# A helical minibinder against a bacterial metal-dependent hydrolase

The binder covered a largely helical surface of a bacterial metal-dependent hydrolase, where leucines and alanines lay among histidines, charged side chains and accessible backbone groups. It was 63 residues long and met this surface with two helices. All structures and changes in binding described here were computed, and none was tested by experiment.

Target sequence: MTAWRDKDEFKARVLEWADKLGVKAHSLSVRPMRRKWASCSTAGNLSFNSELLDLNRELGDYVIVHELLHFHAPNHGKLWKSLMRAHLGDYEVQADRLPVLGESTTPGQPPPKKHPNRSAS

Starting binder sequence: MTAEEVAELFAELRGFFARVIGAIIRGGASPRQVRAVRRRHAVIWEKIQQQVRDVLEAEAAAQ

Backbone model:
């Protein structure tokens, strides 16, 4: 497990994923952010929290793919989940490990369990 | 999962693949680049088919 060397390495990884996912952002920055790990404007301006550079590469990849897939699959429905698993495998482990930024947790659910059809009855 | 839900998932997946192909063509992708993306999509399709089979098997075992 290796930490990220610098912002340029992280940006290069974002561009690698963007190419794989068929996403072209208008701009890309890595900067301090207080309440989010990533954001994307309606114009396609991507920002990633510079604190990601201190996390492992698996967490970085999780945040990157999570944000990029929203260009084509804008909600966390079955398609988004299937694509996340196809690209990242057991991505839910990384979701569980991602630190909570600046905002107090909403009371205190473990990461939401997936919504199997049995709970919909 | 129901058969209708499975059909909806794969219809959405086909739409997603079409949107990706359209976007890269508009961005100037060569025919070779498009073929490479289509090959990756075929792999993703097979992986999601297996995910669906695994879910259905798990549901049957839970009955």
């Amino acid at each position: 497990m290796t930490a990220w060397r610098d912002k340029d390495e992280f940006k290069a990884r974002v561009l690698e994923w963007a190419d794989k996912l068929g996403v072209k952002a208008h701009s890309l920055s890595v900067r301090p952010m207080r309440r989010k790990w990533a954001s994307c404007s309606t114009a396609g301006n991507l920002s990633f929290n510079s604190e990601l550079l201190d996390l492992n590469r698996e967490l970085g990849d999780y945040v990157i793919v999570h944000e990029l897939l929203h260009f084509h699959a804008p909600n966390h429905g079955k398609l988004w989940k299937s694509l996340m698993r196809a690209h990242l495998g057991d991505y839910e482990v990384q979701a569980d490990r991602l630190p909570v930024l600046g905002e107090s947790t909403t009371p205190g659910q473990p990461p939401p369990k997936k919504h199997p059809n049995r709970s919909a009855s | 999962m129901t058969a209708e839900e499975v059909a909806e998932l794969f219809a959405e997946l086909r739409g997603f693949f079409a949107r990706v192909i359209g976007a890269i063509i508009r961005g100037g992708a060569s025919p070779r680049q498009v073929r490479a993306v289509r090959r990756r999509h075929a792999v993703i399709w097979e992986k999601i088919q297996q995910q669906v089979r695994d879910v259905l098997e798990a549901e049957a075992a839970a009955q």

Each mutant was compared with the parent sequence, meaning the best design up to that point.

## The contact faces of the two helices

The first mutant carried aspartate in place of Glu5, lysine in place of Ile44 and arginine in place of Lys47, and it was predicted to bind far worse. Glu5 had made no lasting contact, but Ile44 had rested on the target's Ala86 and His87, and Lys47 had hydrogen-bonded to the Ala86 backbone. The mutant could not be placed reliably on the target. A charge at the nonpolar position 44 was a plausible cause, although the edits were not separated.

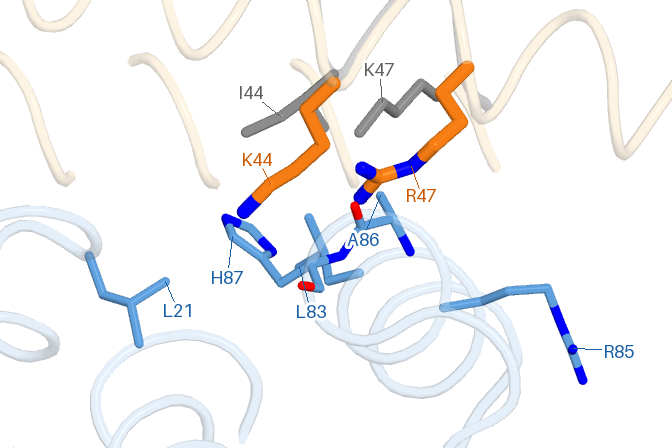
Lysine in place of Ile44 and arginine in place of Lys47, overlaid on the parent pose near target Ala86 and His87, with old side chains gray, new ones orange and target residues blue. Throughout, dashed lines are the polar contacts of just the one model drawn; some don't hold up in repeat predictions, and the text doesn't count them.

With lysine in place of Leu9, isoleucine in place of Glu12 and tyrosine in place of Val20, computed binding went down sharply. Along the first helix, Leu9 had lain against the target's Lys78 and Leu79, Glu12 had grazed Leu79, and Val20 had met His72. Charge repulsion at position 9 or crowding at position 20 could have explained why no dependable arrangement emerged.

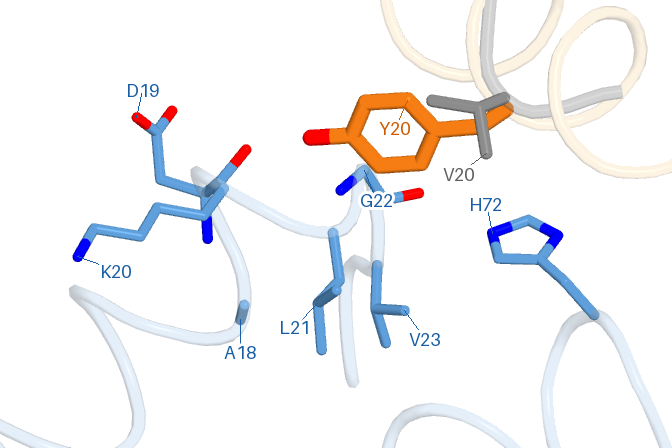
Tyrosine in place of Val20, overlaid on the parent pose near target Leu21, Gly22 and His72.

A mutant with only alanine in place of Val20 was predicted to bind much worse. Alanine lacked the branched carbons that valine had set against the target's His72, and the binder's placement became uncertain. This small nonpolar contact therefore seemed important.

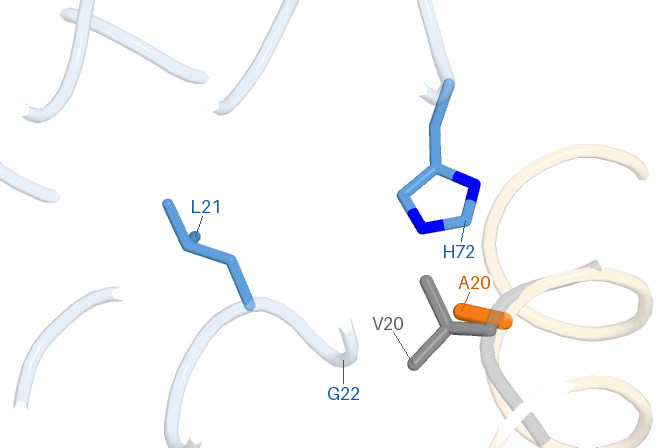
Alanine in place of Val20, overlaid on the parent pose near target Gly22 and His72.

With serine in place of Ala23, computed binding went up greatly, and this mutant became the parent sequence. Both side chains only brushed the target's His72 from the first helix. A hydroxyl may have suited this partly polar neighborhood, but the residue's contacts did not explain the gain.

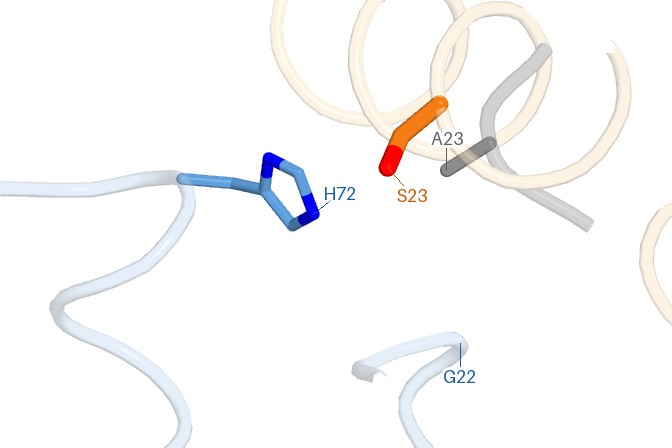
Serine in place of Ala23, near target Gly22 and His72.

## The second helix and target residues Ser82 to His87

Leucine in place of Lys47 sent computed binding far down. Lysine had both leaned on the target's Ala86 and hydrogen-bonded to its backbone. Leucine could offer nonpolar surface but no side-chain donor, which may have been why the model found no convincing complex.

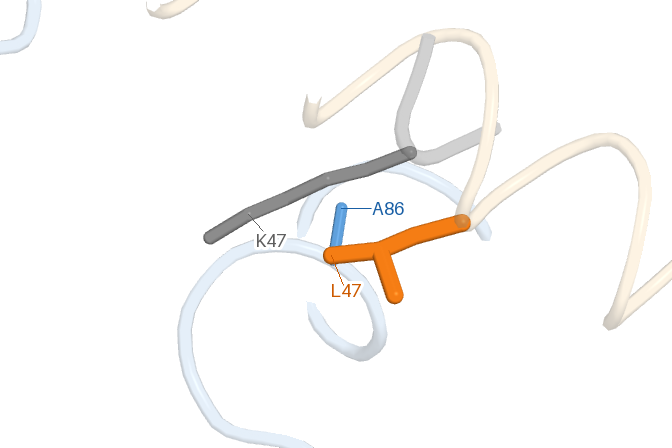
Leucine in place of Lys47, beside target Ala86.

The mutant with threonine in place of Ile44 was predicted to bind worse. Isoleucine had fitted against the target's Ala86 and His87, whereas threonine only skimmed Leu83 and His87. Threonine retained the branched shape but was shorter and more polar, so it probably covered this patch less well.

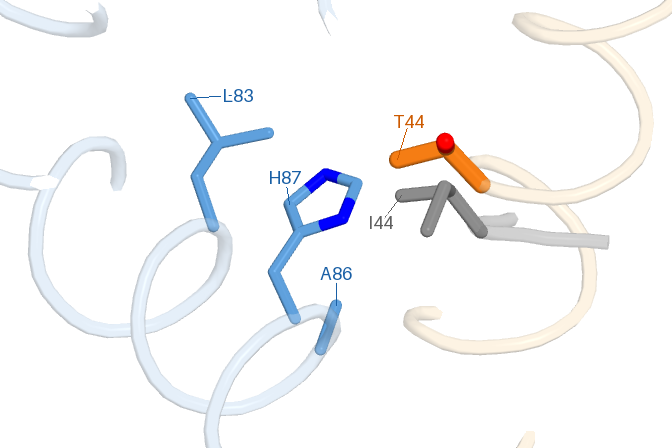
Threonine in place of Ile44, near target Leu83, Ala86 and His87.

Computed binding went down steeply with glutamate in place of Gln51. Glutamine had hydrogen-bonded to the backbone of the target's Ser82 and lain against Arg85, while the mutant had no trustworthy placement. Despite its similar size and possible attraction to arginine, glutamate lacked the amide donor that a backbone carbonyl would require.

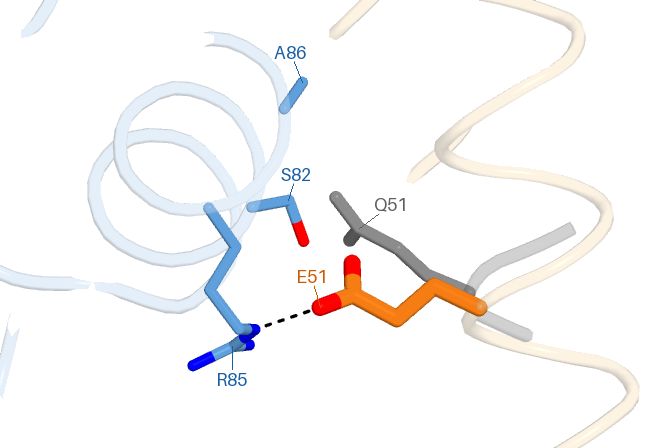
Glutamate in place of Gln51, near target Ser82 and Arg85.

## Contacts around target His72 and Ala86

With valine in place of Arg19, the binder was predicted to bind far worse. Arginine had reached from the first helix to hydrogen-bond with the backbone of the target's His72. Short, nonpolar valine could not do the same, a likely reason that the modeled complex became uncertain.

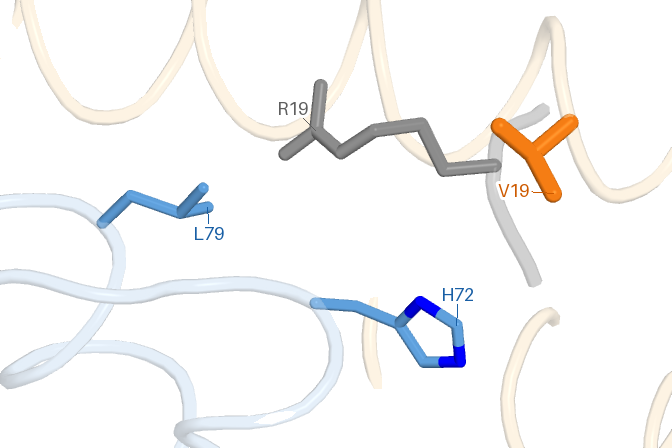
Valine in place of Arg19, overlaid on the parent pose near target His72 and Leu79.

Glutamine in place of Ile48 brought computed binding down heavily. On the second helix, isoleucine had covered the target's Ser82 and Ala86. No reliable arrangement was found for the mutant, perhaps because enclosing an amide cost hydrogen bonds to water that these small residues could not replace.

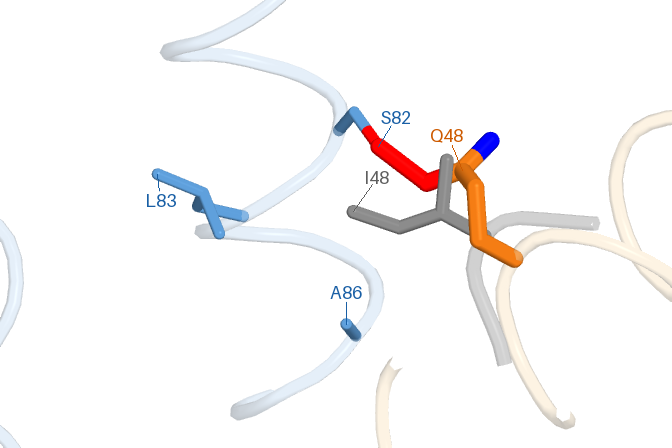
Glutamine in place of Ile48, near target Ser82 and Ala86.

The mutant carrying serine in place of Ile44 was predicted to bind much worse. Serine removed most of the side chain that had met the target's Ala86 and His87, leaving the binder's position unresolved. Together with the milder loss for threonine, this suggested that the site depended on nonpolar bulk.

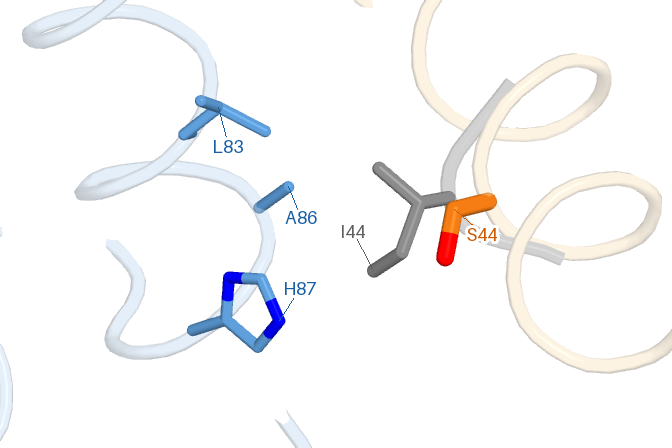
Serine in place of Ile44, overlaid on the parent pose near target Ala86 and His87.

## The first helix and the patch around target Leu79

With proline in place of Glu12, computed binding went far down. In the parent sequence, glutamate had rested on the target's Leu79, but the mutant could not be confidently positioned. Proline lacked the backbone hydrogen needed for regular helical bonding, so it may have distorted the first helix as well as changing that contact.

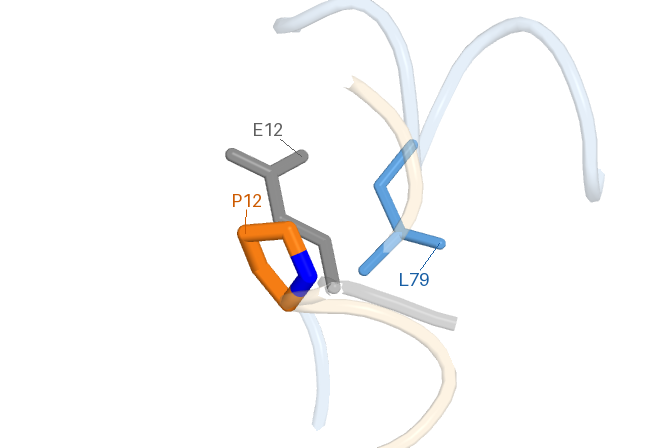
Proline in place of Glu12, overlaid on the parent pose beside target Leu79.

A mutant combining aspartate in place of Glu12, serine in place of Phe16 and arginine in place of Ile48 was predicted to bind far worse. The Phe16 ring had spanned the target's Leu69, His72, Ala73, Leu79 and Leu83. Its removal, the shorter side chain beside Leu79 and the bulky charge facing Ser82 could each have contributed to the lack of a credible complex.

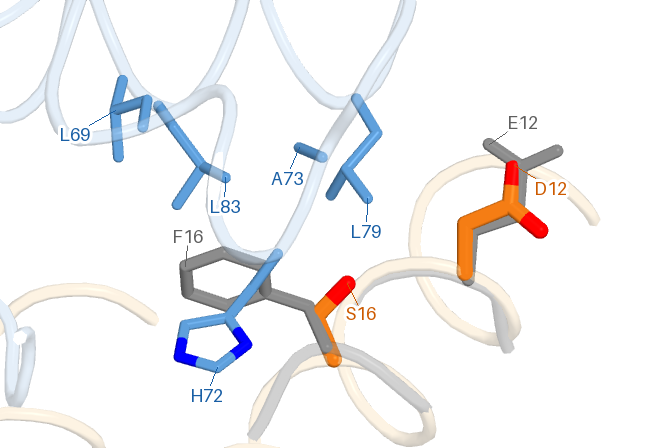
Serine in place of Phe16 and aspartate in place of Glu12, overlaid on the parent pose near target His72, Leu79 and Leu83.

The mutant with tyrosine in place of Phe16 was predicted to bind better, and the edit was carried forward alongside Ser23. The ring still lay against the target's His72, Ala73, Leu79 and Leu83, though no longer against Leu69. Aromatic packing was thus largely preserved, but no new hydrogen bond appeared to account for the improvement.

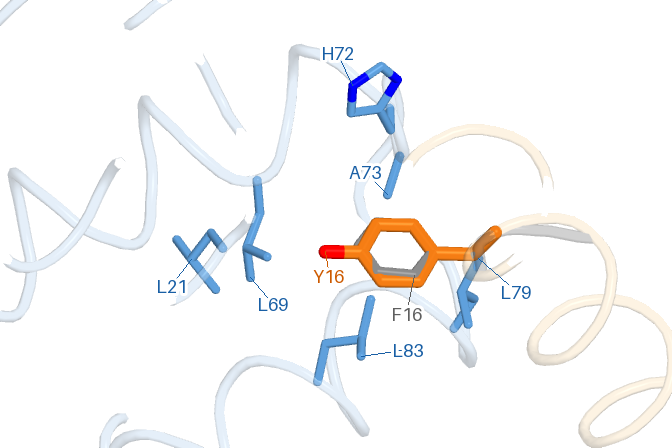
Tyrosine in place of Phe16, among target Leu69, His72, Ala73, Leu79 and Leu83.

## The edge near target Asp19 and the central patch

With asparagine in place of Gly27, arginine in place of Ala36 and glutamine in place of Val37, computed binding went up, and all three edits entered the parent sequence. None of the old residues had touched the target consistently. Now Asn27 on the first helix met the target's Lys24, while on the second helix Arg36 formed a salt bridge with target Asp19 and Gln37 hydrogen-bonded to the backbone of target Lys20. The binder's unchanged Arg40 also gained a salt bridge to Asp19. Longer polar side chains apparently extended the interface over this charged edge, although no single edit could be credited.

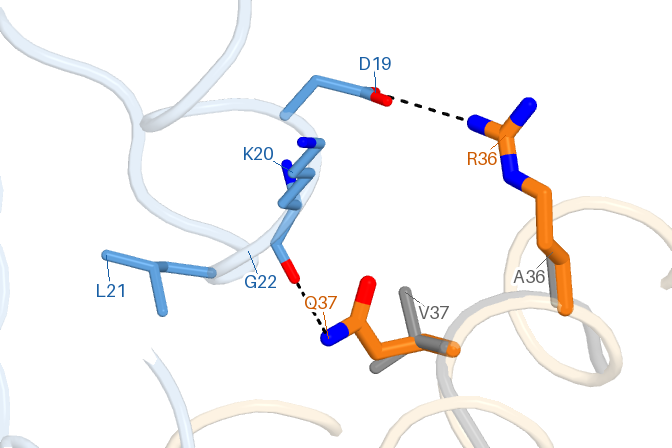
Glutamine in place of Val37 and arginine in place of Ala36, near target Asp19 and Lys20.

Phenylalanine in place of Tyr16, lysine in place of Arg40 and alanine in place of Ile48 together drove computed binding far down. Tyr16 had covered the central patch, and Ile48 had met the target's Ser82. Arg40 had engaged both the charge and the backbone of target Asp19 while lying against Lys20. Because phenylalanine had been tolerated earlier, the loss of a well-defined complex more plausibly reflected lysine's more limited hydrogen bonding, alanine's small size, or the combination.

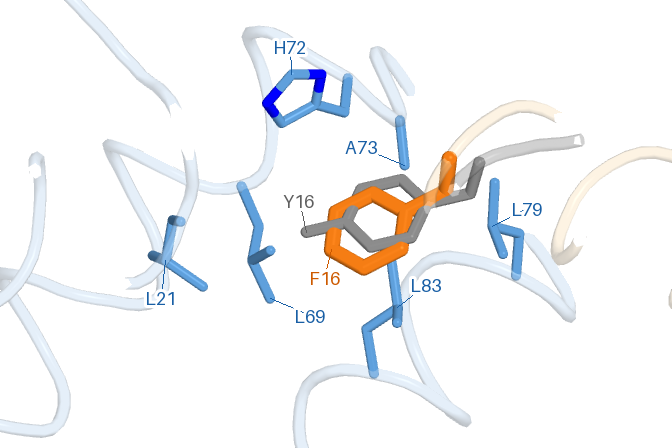
Phenylalanine in place of Tyr16, near target His72, Leu79 and Leu83.

A mutant with glutamate in place of Leu9, leucine in place of Tyr16 and tryptophan in place of Gln51 was predicted to bind much worse. The edits put a charge where leucine had touched the target's Lys78, removed the ring from the central patch, and replaced the amide bonded to the target's Ser82 backbone. The binder's placement was uncertain, and any of these changes could have been responsible.

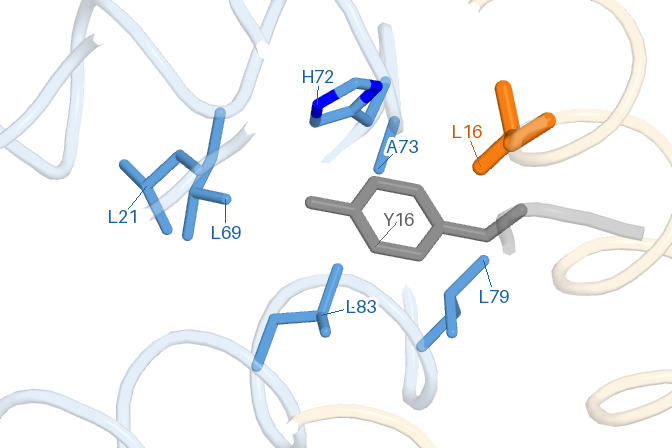
Leucine in place of Tyr16, near target His72, Leu79 and Leu83.

## The whole interface

The best design carried Tyr16, Ser23, Asn27, Arg36 and Gln37. It was predicted to bind far better than the starting sequence, and its interface was modeled with confidence.

Final binder sequence: MTAEEVAELFAELRGYFARVIGSIIRNGASPRQVRRQRRRHAVIWEKIQQQVRDVLEAEAAAQ

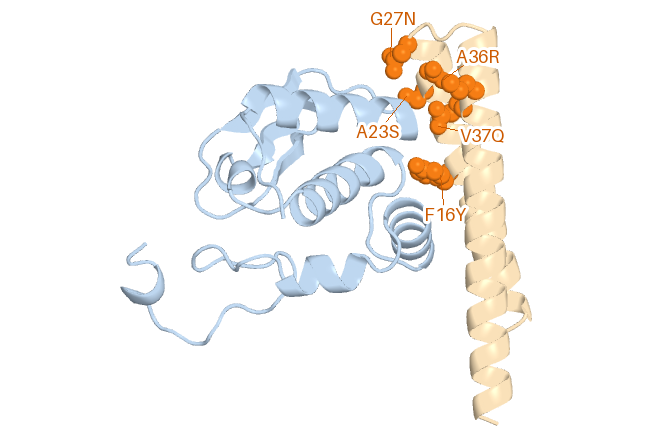
The final complex, with the target pale blue, the binder pale orange and side chains that differ from the start shown as orange spheres.

The predictions favored a nonpolar center. Binder position 16 did best with an aromatic ring, preferably tyrosine, over the target's His72, Leu79 and Leu83. Branched hydrophobic side chains supported it: binder Val20 against target His72, Ile44 against target Ala86 and His87, and Ile48 against target Ser82.

Around this center, the models favored hydrogen-bond donors able to reach the target's backbone, supplied by the binder's Arg19, Lys47 and Gln51. They also preferred serine to alanine at position 23, for reasons that remained unclear. At the target's charged edge, they favored the binder's Asn27, Arg36 and Gln37 as a group, working alongside Arg40. The changes to avoid, by the same predictions, were smaller or more polar residues at binder positions 20, 44 and 48, loss of the donors at 19, 47 and 51, and proline within the first helix.